Researcher: The target is a DUF7674 domain-containing protein from Bacteroidota: MNTHQAAADITATLPELTHEVSRSINLQNPFALIRILTRYTQKMVQQHNTAMAEKCMTLIGRIYTKGDLMIKHAVEDVFVFSMDRITISCTLSERNHLVKNIPAPLYRVYLKQVYKSGM

The starting nanobody, numbered sequentially along its chain, is: QVQLQESGGGLVQAGGSLRLSCAAAGRTFSLASVGWFRQAPGKEREFVGTMFLRSGRAYYADSVKGRFIISRDNAKNTVYLQMNSLKPEDTAVYYCAAGDEPVFDIENYKYWGQGTQVTVSS

Computed backbone of the complex, before any changes:
């Protein structure tokens, strides 16, 4: 899955993001593309839109699993970097529900980042 | 706030090398990326390359890929741009920039140095 294929998956799954995703800079830059999904996920969590937030988590997990090396790096460097900010407004139950949708390899990246920060 | 200071610019012959330094001071713990941009006379500022500080991964514009290398020294809070095989087209003012998100877009770089001139003669 390259950047164009990831963008197509995002717009098919979340058609409300089509205008932002289809800008040419986002189609050429996997980091900008994953930032769009990351910010939208944060917005849905902040609004307590649990159904949409879960849909976003499932989508990022699929993109990570199927993504090429650059897509995987973008998910790790952009989305995982932002996970604490995304979940800051969650109850414990909401957080546990969202985290269950994260692929184990990606969750291990998050844990390594947290352990390096001394948490 | 964060303060950035570039150094290492100058005049060099085509095919030569230079190393630019970007020293960071202030509240640097919140930074996610440190990157390099350049601006030639009469042109817009363009992306050169960036390093995402959490991963240590560096990414480059196609025009410099394979010739330029970003590295860092965490003890000195300094990021370097090693520029090899320089061409006259590389002549520009080079800016160090820092942001709190790991992205390439110029709009996401909030802190900027004053710039250092690099001139490549044929």
């Amino acid at each position: 899955m390259n950047t164009h294929q990831a963008a197509a998956d995002i717009t098919a799954t979340l058609p409300e993001l089509t205008h932002e995703v289809s800008r040419s800079i986002n189609l050429q830059n996997p980091f900008a593309l994953i930032r769009i999904l990351t910010r939208y996920t944060q917005k849905m969590v902040q609004q307590h839109n649990t159904a949409m937030a879960e849909k976003c988590m499932t989508l990022i997990g699929r993109i990570y699993t199927k993504g090429d090396l650059m897509i995987k790096h973008a998910v790790e460097d952009v989305f995982v970097f932002s996970m604490d900010r995304i979940t800051i407004s969650c109850t414990l139950s909401e957080r546990n529900h969202l985290v269950k949708n994260i692929p184990a390899p990606l969750y291990r990246v998050y844990l390594k980042q947290v352990y390096k920060s001394g948490m | 706030q964060v303060q950035l200071q570039e150094s290492g610019g100058g005049l060099v012959q085509a095919g030569g090398s230079l190393r630019l330094s970007c020293a960071a001071a202030g509240r640097t713990f919140s930074l996610a990326s440190v990157g390099w941009f350049r601006q030639a006379p009469g042109k817009e500022r363009e992306f050169v390359g960036t390093m995402f500080l959490r991963s240590g991964r560096a990414y480059y514009a196609d025009s410099v890929k394979g010739r330029f290398i970003i590295s860092r020294d965490n003890a000195k809070n300094t990021v370097y741009l090693q520029m090899n095989s320089l061409k006259p087209e590389d002549t520009a003012v080079y800016y160090c920039a820092a942001g709190d998100e790991p992205v390439f877009d110029i709009e996401n770089y909030k802190y900027w140095g004053q710039g250092t001139q690099v001139t490549v003669s044929s």

Modeller: All structures and binding outcomes here are computed, and none has been checked by experiment.

Researcher: What does Asp105→Glu do in the binder's CDR3?

Modeller: It is predicted to strengthen binding, and it enters the parent sequence. Aspartate grazes the target's Ile25, Asn29, Ala32 and Arg35, while glutamate grazes only Asn29 and Arg35. The binder's Glu101 trades salt bridges with Arg35 and Arg39 for one with Arg85, and its Tyr59 leaves Met70. These contacts don't clearly explain the gain.

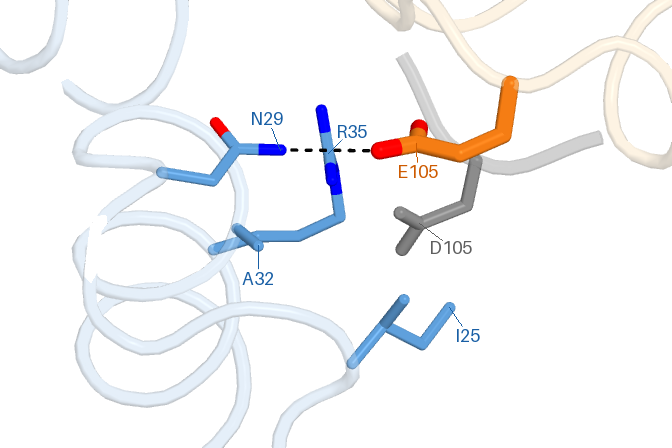
Asp105→Glu near the target's Ile25, Asn29, Ala32 and Arg35, with the old side chain gray, the new one orange and target residues blue. Each close-up shows one of several predicted models, with close polar atoms joined by dashes; a bond that most other predictions lack is treated as absent in the text.

Researcher: And the neighboring edit, Phe104→Val?

Modeller: Predicted binding is essentially unchanged, so phenylalanine stays. Both side chains rest against the target's Phe31. Hydrogen bonds appear from the binder's Arg54 to Gln113 and its Asp100 backbone to Arg85, and Tyr59 regains Met70, without a net benefit.

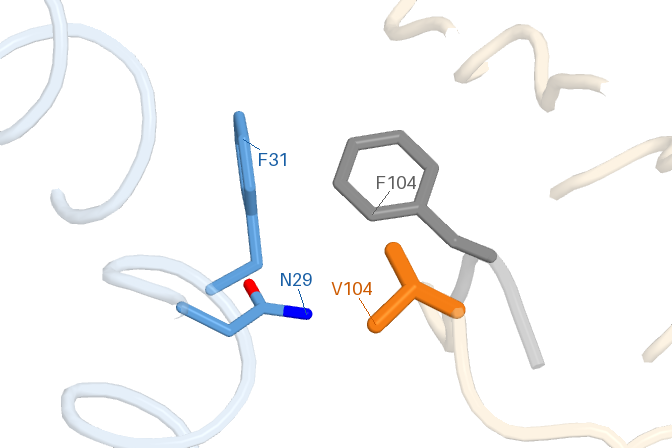
Phe104→Val beside the target's Asn29 and Phe31.

Researcher: What about Arg54→Gly in CDR2 together with Val103→Pro in CDR3?

Modeller: The pair is a predicted loss and is dropped. Arginine lies against the target's Phe81 and Gln113, which glycine hardly reaches. Proline sits closer to Arg35 than valine does, but the binder's Pro102 loses Phe81. Among other rearrangements, its Tyr59 switches its hydrogen bond from Asp77 to His73. Uncovering Phe81 may be costly, though the edits can't be judged separately.

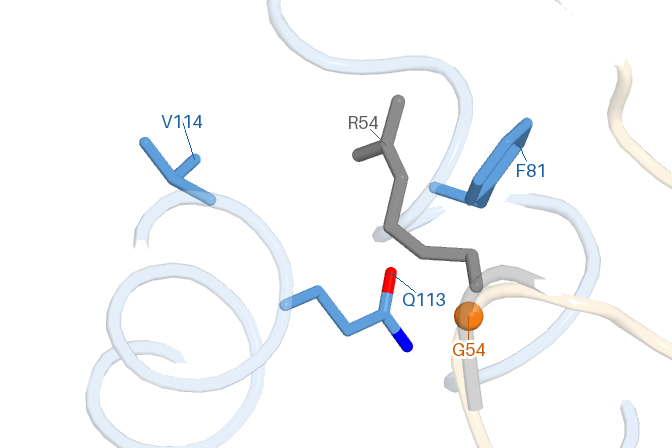
Arg54→Gly with the target's Phe81, Gln113 and Val114.

Researcher: Suppose Arg54→Asn comes with Tyr59→Ile, both in CDR2.

Modeller: That is predicted to diminish binding, and neither edit is kept. Asparagine holds the target's Phe81 but loses Gln113. Isoleucine still meets Phe31 but has no hydroxyl for tyrosine's hydrogen bond to Asp77. The binder shifts, and new CDR3 contacts with Asn29 and Arg35 apparently don't compensate. Either edit could be responsible.

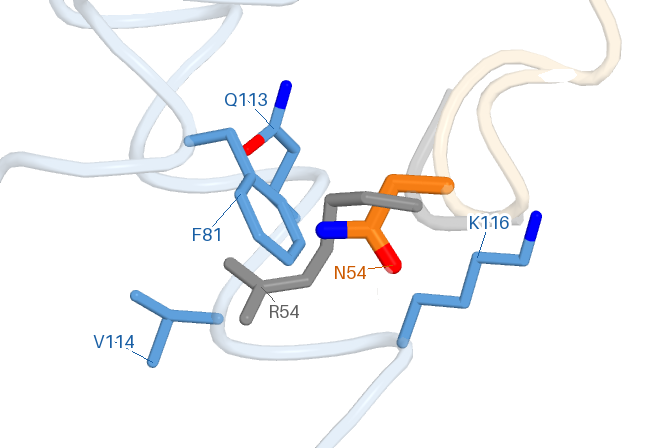
Arg54→Asn with the target's Phe81, Gln113, Val114 and Lys116.

Researcher: How does the candidate with Arg54→Met and Ser55→Ile in CDR2 fare?

Modeller: It gives a predicted gain and becomes the parent sequence. Methionine keeps arginine's contacts with the target's Phe81 and Gln113 and adds Val80, a hydrophobic patch that should suit a flexible, nonpolar chain. Isoleucine gives up serine's hydrogen bond to Asp77 and only brushes Asp77, Val109 and Gln113. The binder's Tyr59 also regains Met70. For now, the credit belongs to the pair.

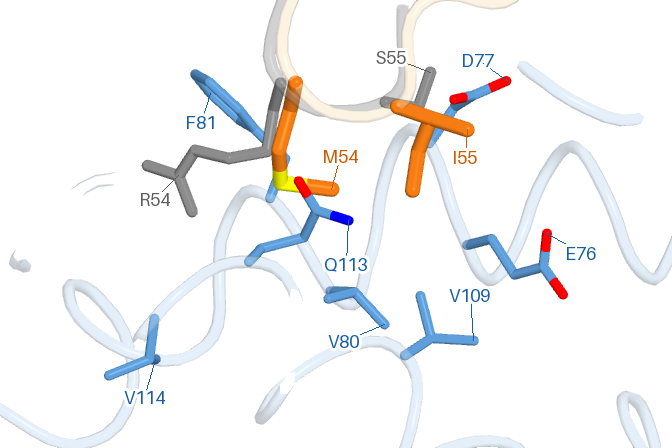
Arg54→Met and Ser55→Ile among the target's Asp77, Val80, Phe81, Val109 and Gln113.

Researcher: What happens with Tyr59→Phe, which removes just the hydroxyl?

Modeller: Binding is predicted to weaken sharply, with no reliable placement of the binder, so tyrosine remains. Its ring lies against the target's Phe31 and Met70 while its hydroxyl bonds to Asp77. Phenylalanine could supply the same packing, which suggests the hydrogen bond matters in this parent sequence.

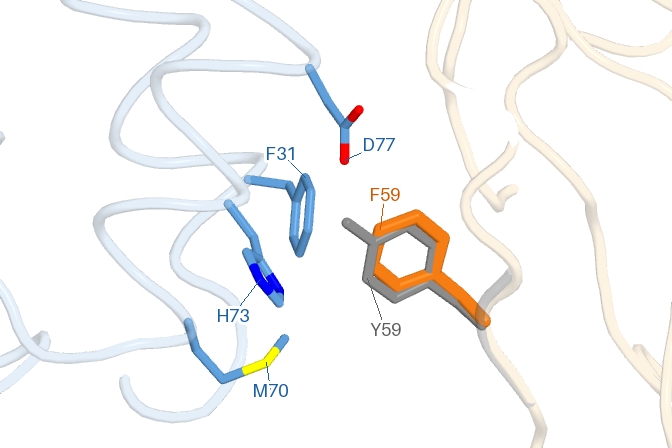
Tyr59→Phe laid onto the parent sequence's pose, near the target's Phe31, Met70, His73 and Asp77.

Researcher: And Glu101→Leu in CDR3?

Modeller: A large predicted loss rules it out, and the binding position becomes uncertain. Glutamate forms a salt bridge with the target's Arg85, which leucine cannot do. With Arg35 and Arg39 also within reach, this region probably favors an acidic side chain.

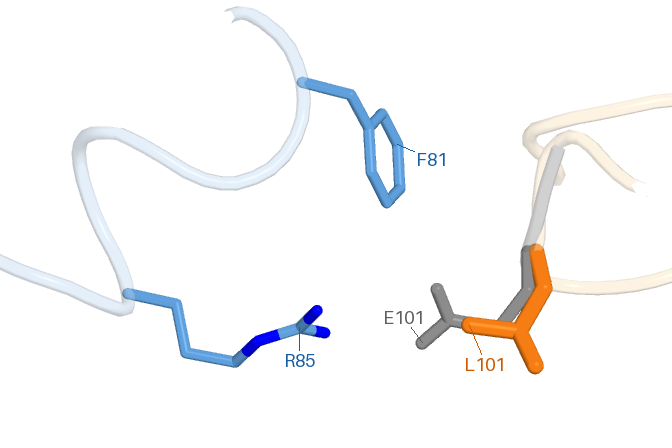
Glu101→Leu laid onto the parent sequence's pose, by the target's Phe81 and Arg85.

Researcher: Back in CDR2, what does Met54→Thr do?

Modeller: It is predicted to diminish binding, so methionine is retained. Threonine touches the target's Phe81 and Gln113 but misses Val80, and the binder's Tyr59 loses Met70. The short, branched side chain seems unable to cover the whole patch.

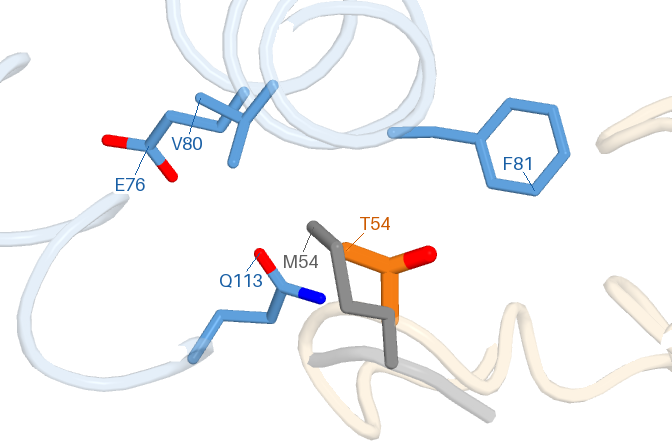
Met54→Thr with the target's Glu76, Val80, Phe81 and Gln113.

Researcher: How about Val103→Met in CDR3?

Modeller: There is no real predicted change, and the parent sequence keeps valine. Here valine rests on the target's Arg35, while methionine also reaches Phe31 and Val78. The binder's Glu101 swaps Arg85 for Arg35 and Arg39. Extra contact does not necessarily make a better interface.

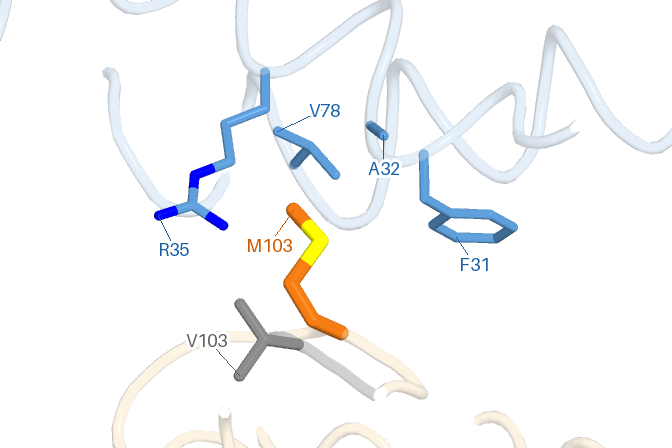
Val103→Met among the target's Phe31, Ala32, Arg35 and Val78.

Researcher: What does Phe104→Val do now that the binder carries Met54 and Ile55?

Modeller: This time it is predicted to boost binding greatly, and it joins the parent sequence. Valine takes over phenylalanine's contact with the target's Phe31, and the binder's Glu105 gains a salt bridge to Arg35. The smaller side chain may let CDR3 settle better, though the contacts don't show why that depends on CDR2. An edit that is neutral in one background can matter in another.

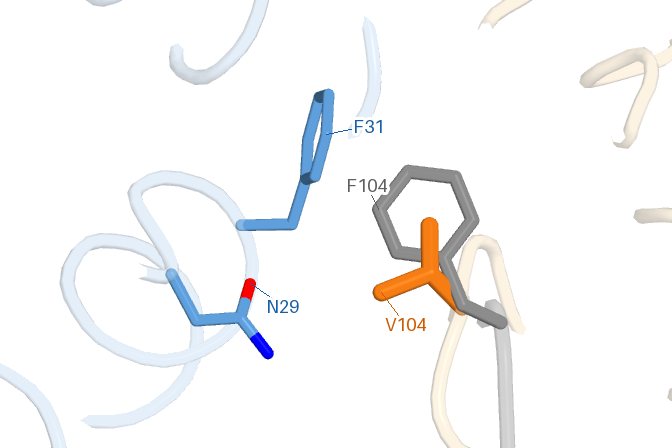
Phe104→Val in the Met54 and Ile55 background, beside the target's Asn29 and Phe31.

Researcher: What if Met54→Arg restores the starting residue?

Modeller: The predicted loss is large, so methionine stays. Arginine keeps the target's Phe81 and Gln113 but loses Val80, just as threonine does. Since arginine is long, length alone seems insufficient, and nonpolar packing on Val80 is the likelier requirement. This isolates a contribution from Met54.

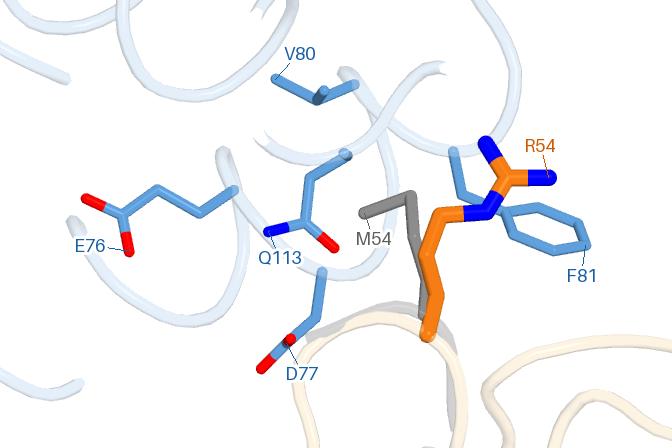
Met54→Arg with the target's Val80, Phe81 and Gln113.

Researcher: And Arg57→Thr, also in CDR2?

Modeller: It is predicted to weaken binding severely, leaving no trustworthy pose, and is set aside. Arginine lies against the target's His73 and forms salt bridges with Glu76 and Asp77. Threonine has neither the reach nor the charge to pair with that acidic stretch of helix in the same way.

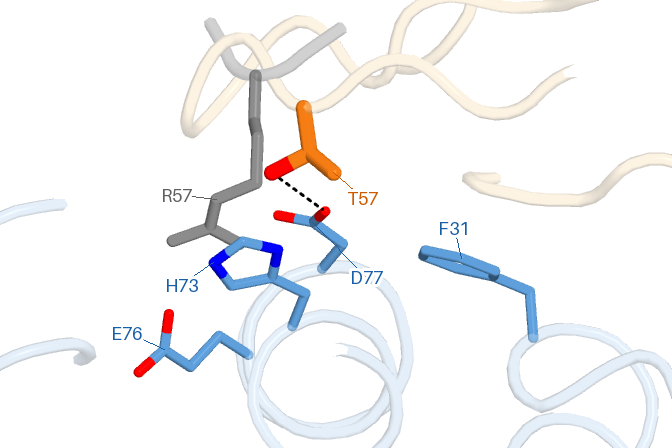
Arg57→Thr near the target's Phe31, His73, Glu76 and Asp77.

Researcher: What comes of reverting the binder's position 55, with Ile55→Ser?

Modeller: A steep predicted loss, so isoleucine is kept. In this parent sequence it nestles against the target's Glu76 and Asp77. Serine recovers its hydrogen bond to Asp77, but the binder's Tyr59 loses both its bond and its packing there, and Met54 loses Val80 while gaining Lys116. New CDR3 contacts with Arg35 don't offset this. Isoleucine may help by holding its neighbors in place.

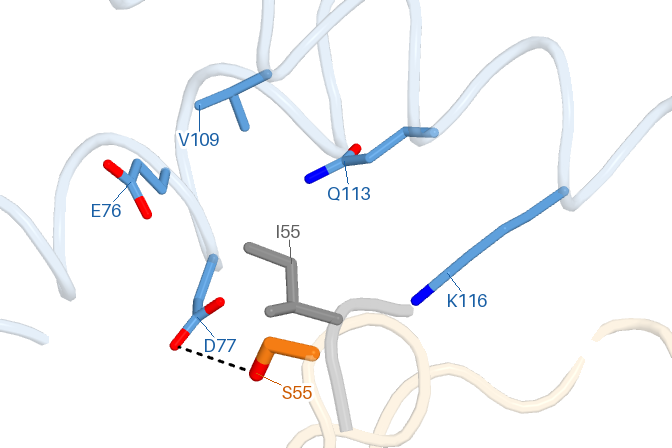
Ile55→Ser with the target's Glu76, Asp77, Val109, Gln113 and Lys116.

Researcher: How does a bulky side chain do at 57, with Arg57→Trp?

Modeller: Predicted binding diminishes drastically, and the binder finds no dependable placement, so arginine remains. Tryptophan could in principle stack on the target's His73, but it cannot form salt bridges with Glu76 and Asp77. With small and large neutral residues faring alike, positive charge looks like the key property.

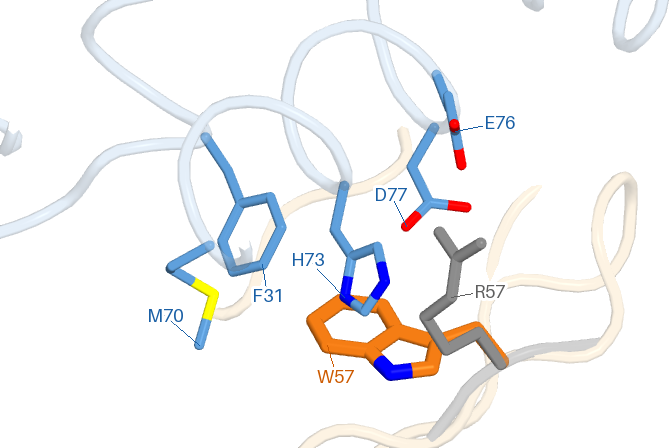
Arg57→Trp laid onto the parent sequence's pose, near the target's His73, Glu76 and Asp77.

Researcher: What about Val103→Asn in CDR3?

Modeller: It brings a large predicted loss and isn't carried forward. Valine now only skims the target's Arg35. Asparagine makes a hydrogen bond to the loop residue Asn29, while the binder's Glu105 loses its salt bridge with Arg35 and meets Ile25 instead. A polar group here may pull CDR3 out of position, whereas nonpolar methionine is tolerated in an earlier background.

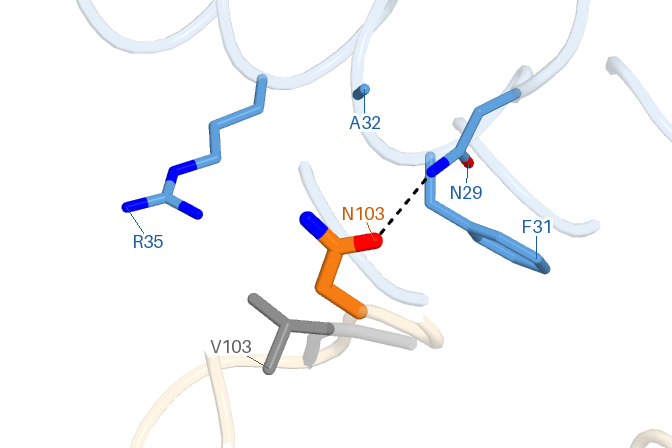
Val103→Asn with the target's Asn29, Phe31, Ala32 and Arg35.

Researcher: And Tyr59→Arg in CDR2?

Modeller: Binding is predicted to weaken greatly, with no credible pose, so tyrosine stays. It now lies against the target's Phe31, Met70, His73 and Asp77, and hydrogen bonds to Asp77. Arginine could pair with that acid but lacks the ring. Taken with the phenylalanine and isoleucine candidates, this suggests the site needs ring and hydroxyl together.

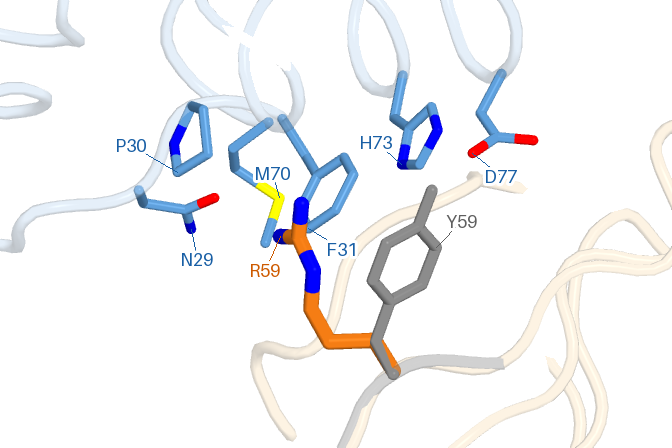
Tyr59→Arg laid onto the parent sequence's pose, near the target's Phe31, Met70, His73 and Asp77.

Researcher: Which candidate is best overall?

Modeller: The one carrying Arg54→Met, Ser55→Ile, Phe104→Val and Asp105→Glu. It has a confidently modelled interface and a large predicted gain over the start. Its sequence is: QVQLQESGGGLVQAGGSLRLSCAAAGRTFSLASVGWFRQAPGKEREFVGTMFLMIGRAYYADSVKGRFIISRDNAKNTVYLQMNSLKPEDTAVYYCAAGDEPVVEIENYKYWGQGTQVTVSS

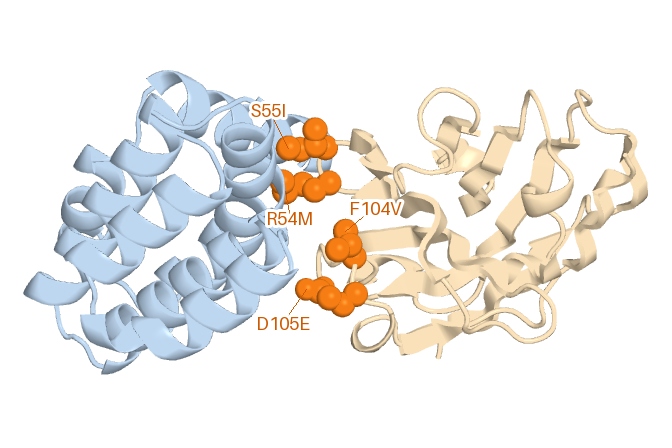
The whole final complex, with the target pale blue, the binder pale orange and the side chains that differ from the start as orange spheres.

Researcher: So what does this target want from a binder?

Modeller: The predictions favor nonpolar packing on its helices, flanked by complementary charges. In CDR2, that means long, nonpolar Met54 across the target's Val80, Phe81 and Gln113, with Ile55 against Glu76 and Asp77. They favor positive Arg57 for those same acids, and Tyr59 for its ring on Phe31 and Met70 and its hydroxyl on Asp77.

In CDR3, they favor acidic Glu101 and Glu105 facing the target's Arg85 and Arg35, a nonpolar residue at 103 and, once Met54 and Ile55 are present, compact Val104 on Phe31. The binder's Ala32, Phe52 and Pro102 add packing around the target's Phe31, Asp77, Val78 and Phe81, though no candidate varies them.

The predictions argue against short or charged residues at 54, serine at 55, neutralizing 57 or 101, replacing Tyr59, and asparagine at 103. They also disfavor gaining a hydrogen bond at the expense of neighboring packing or salt bridges.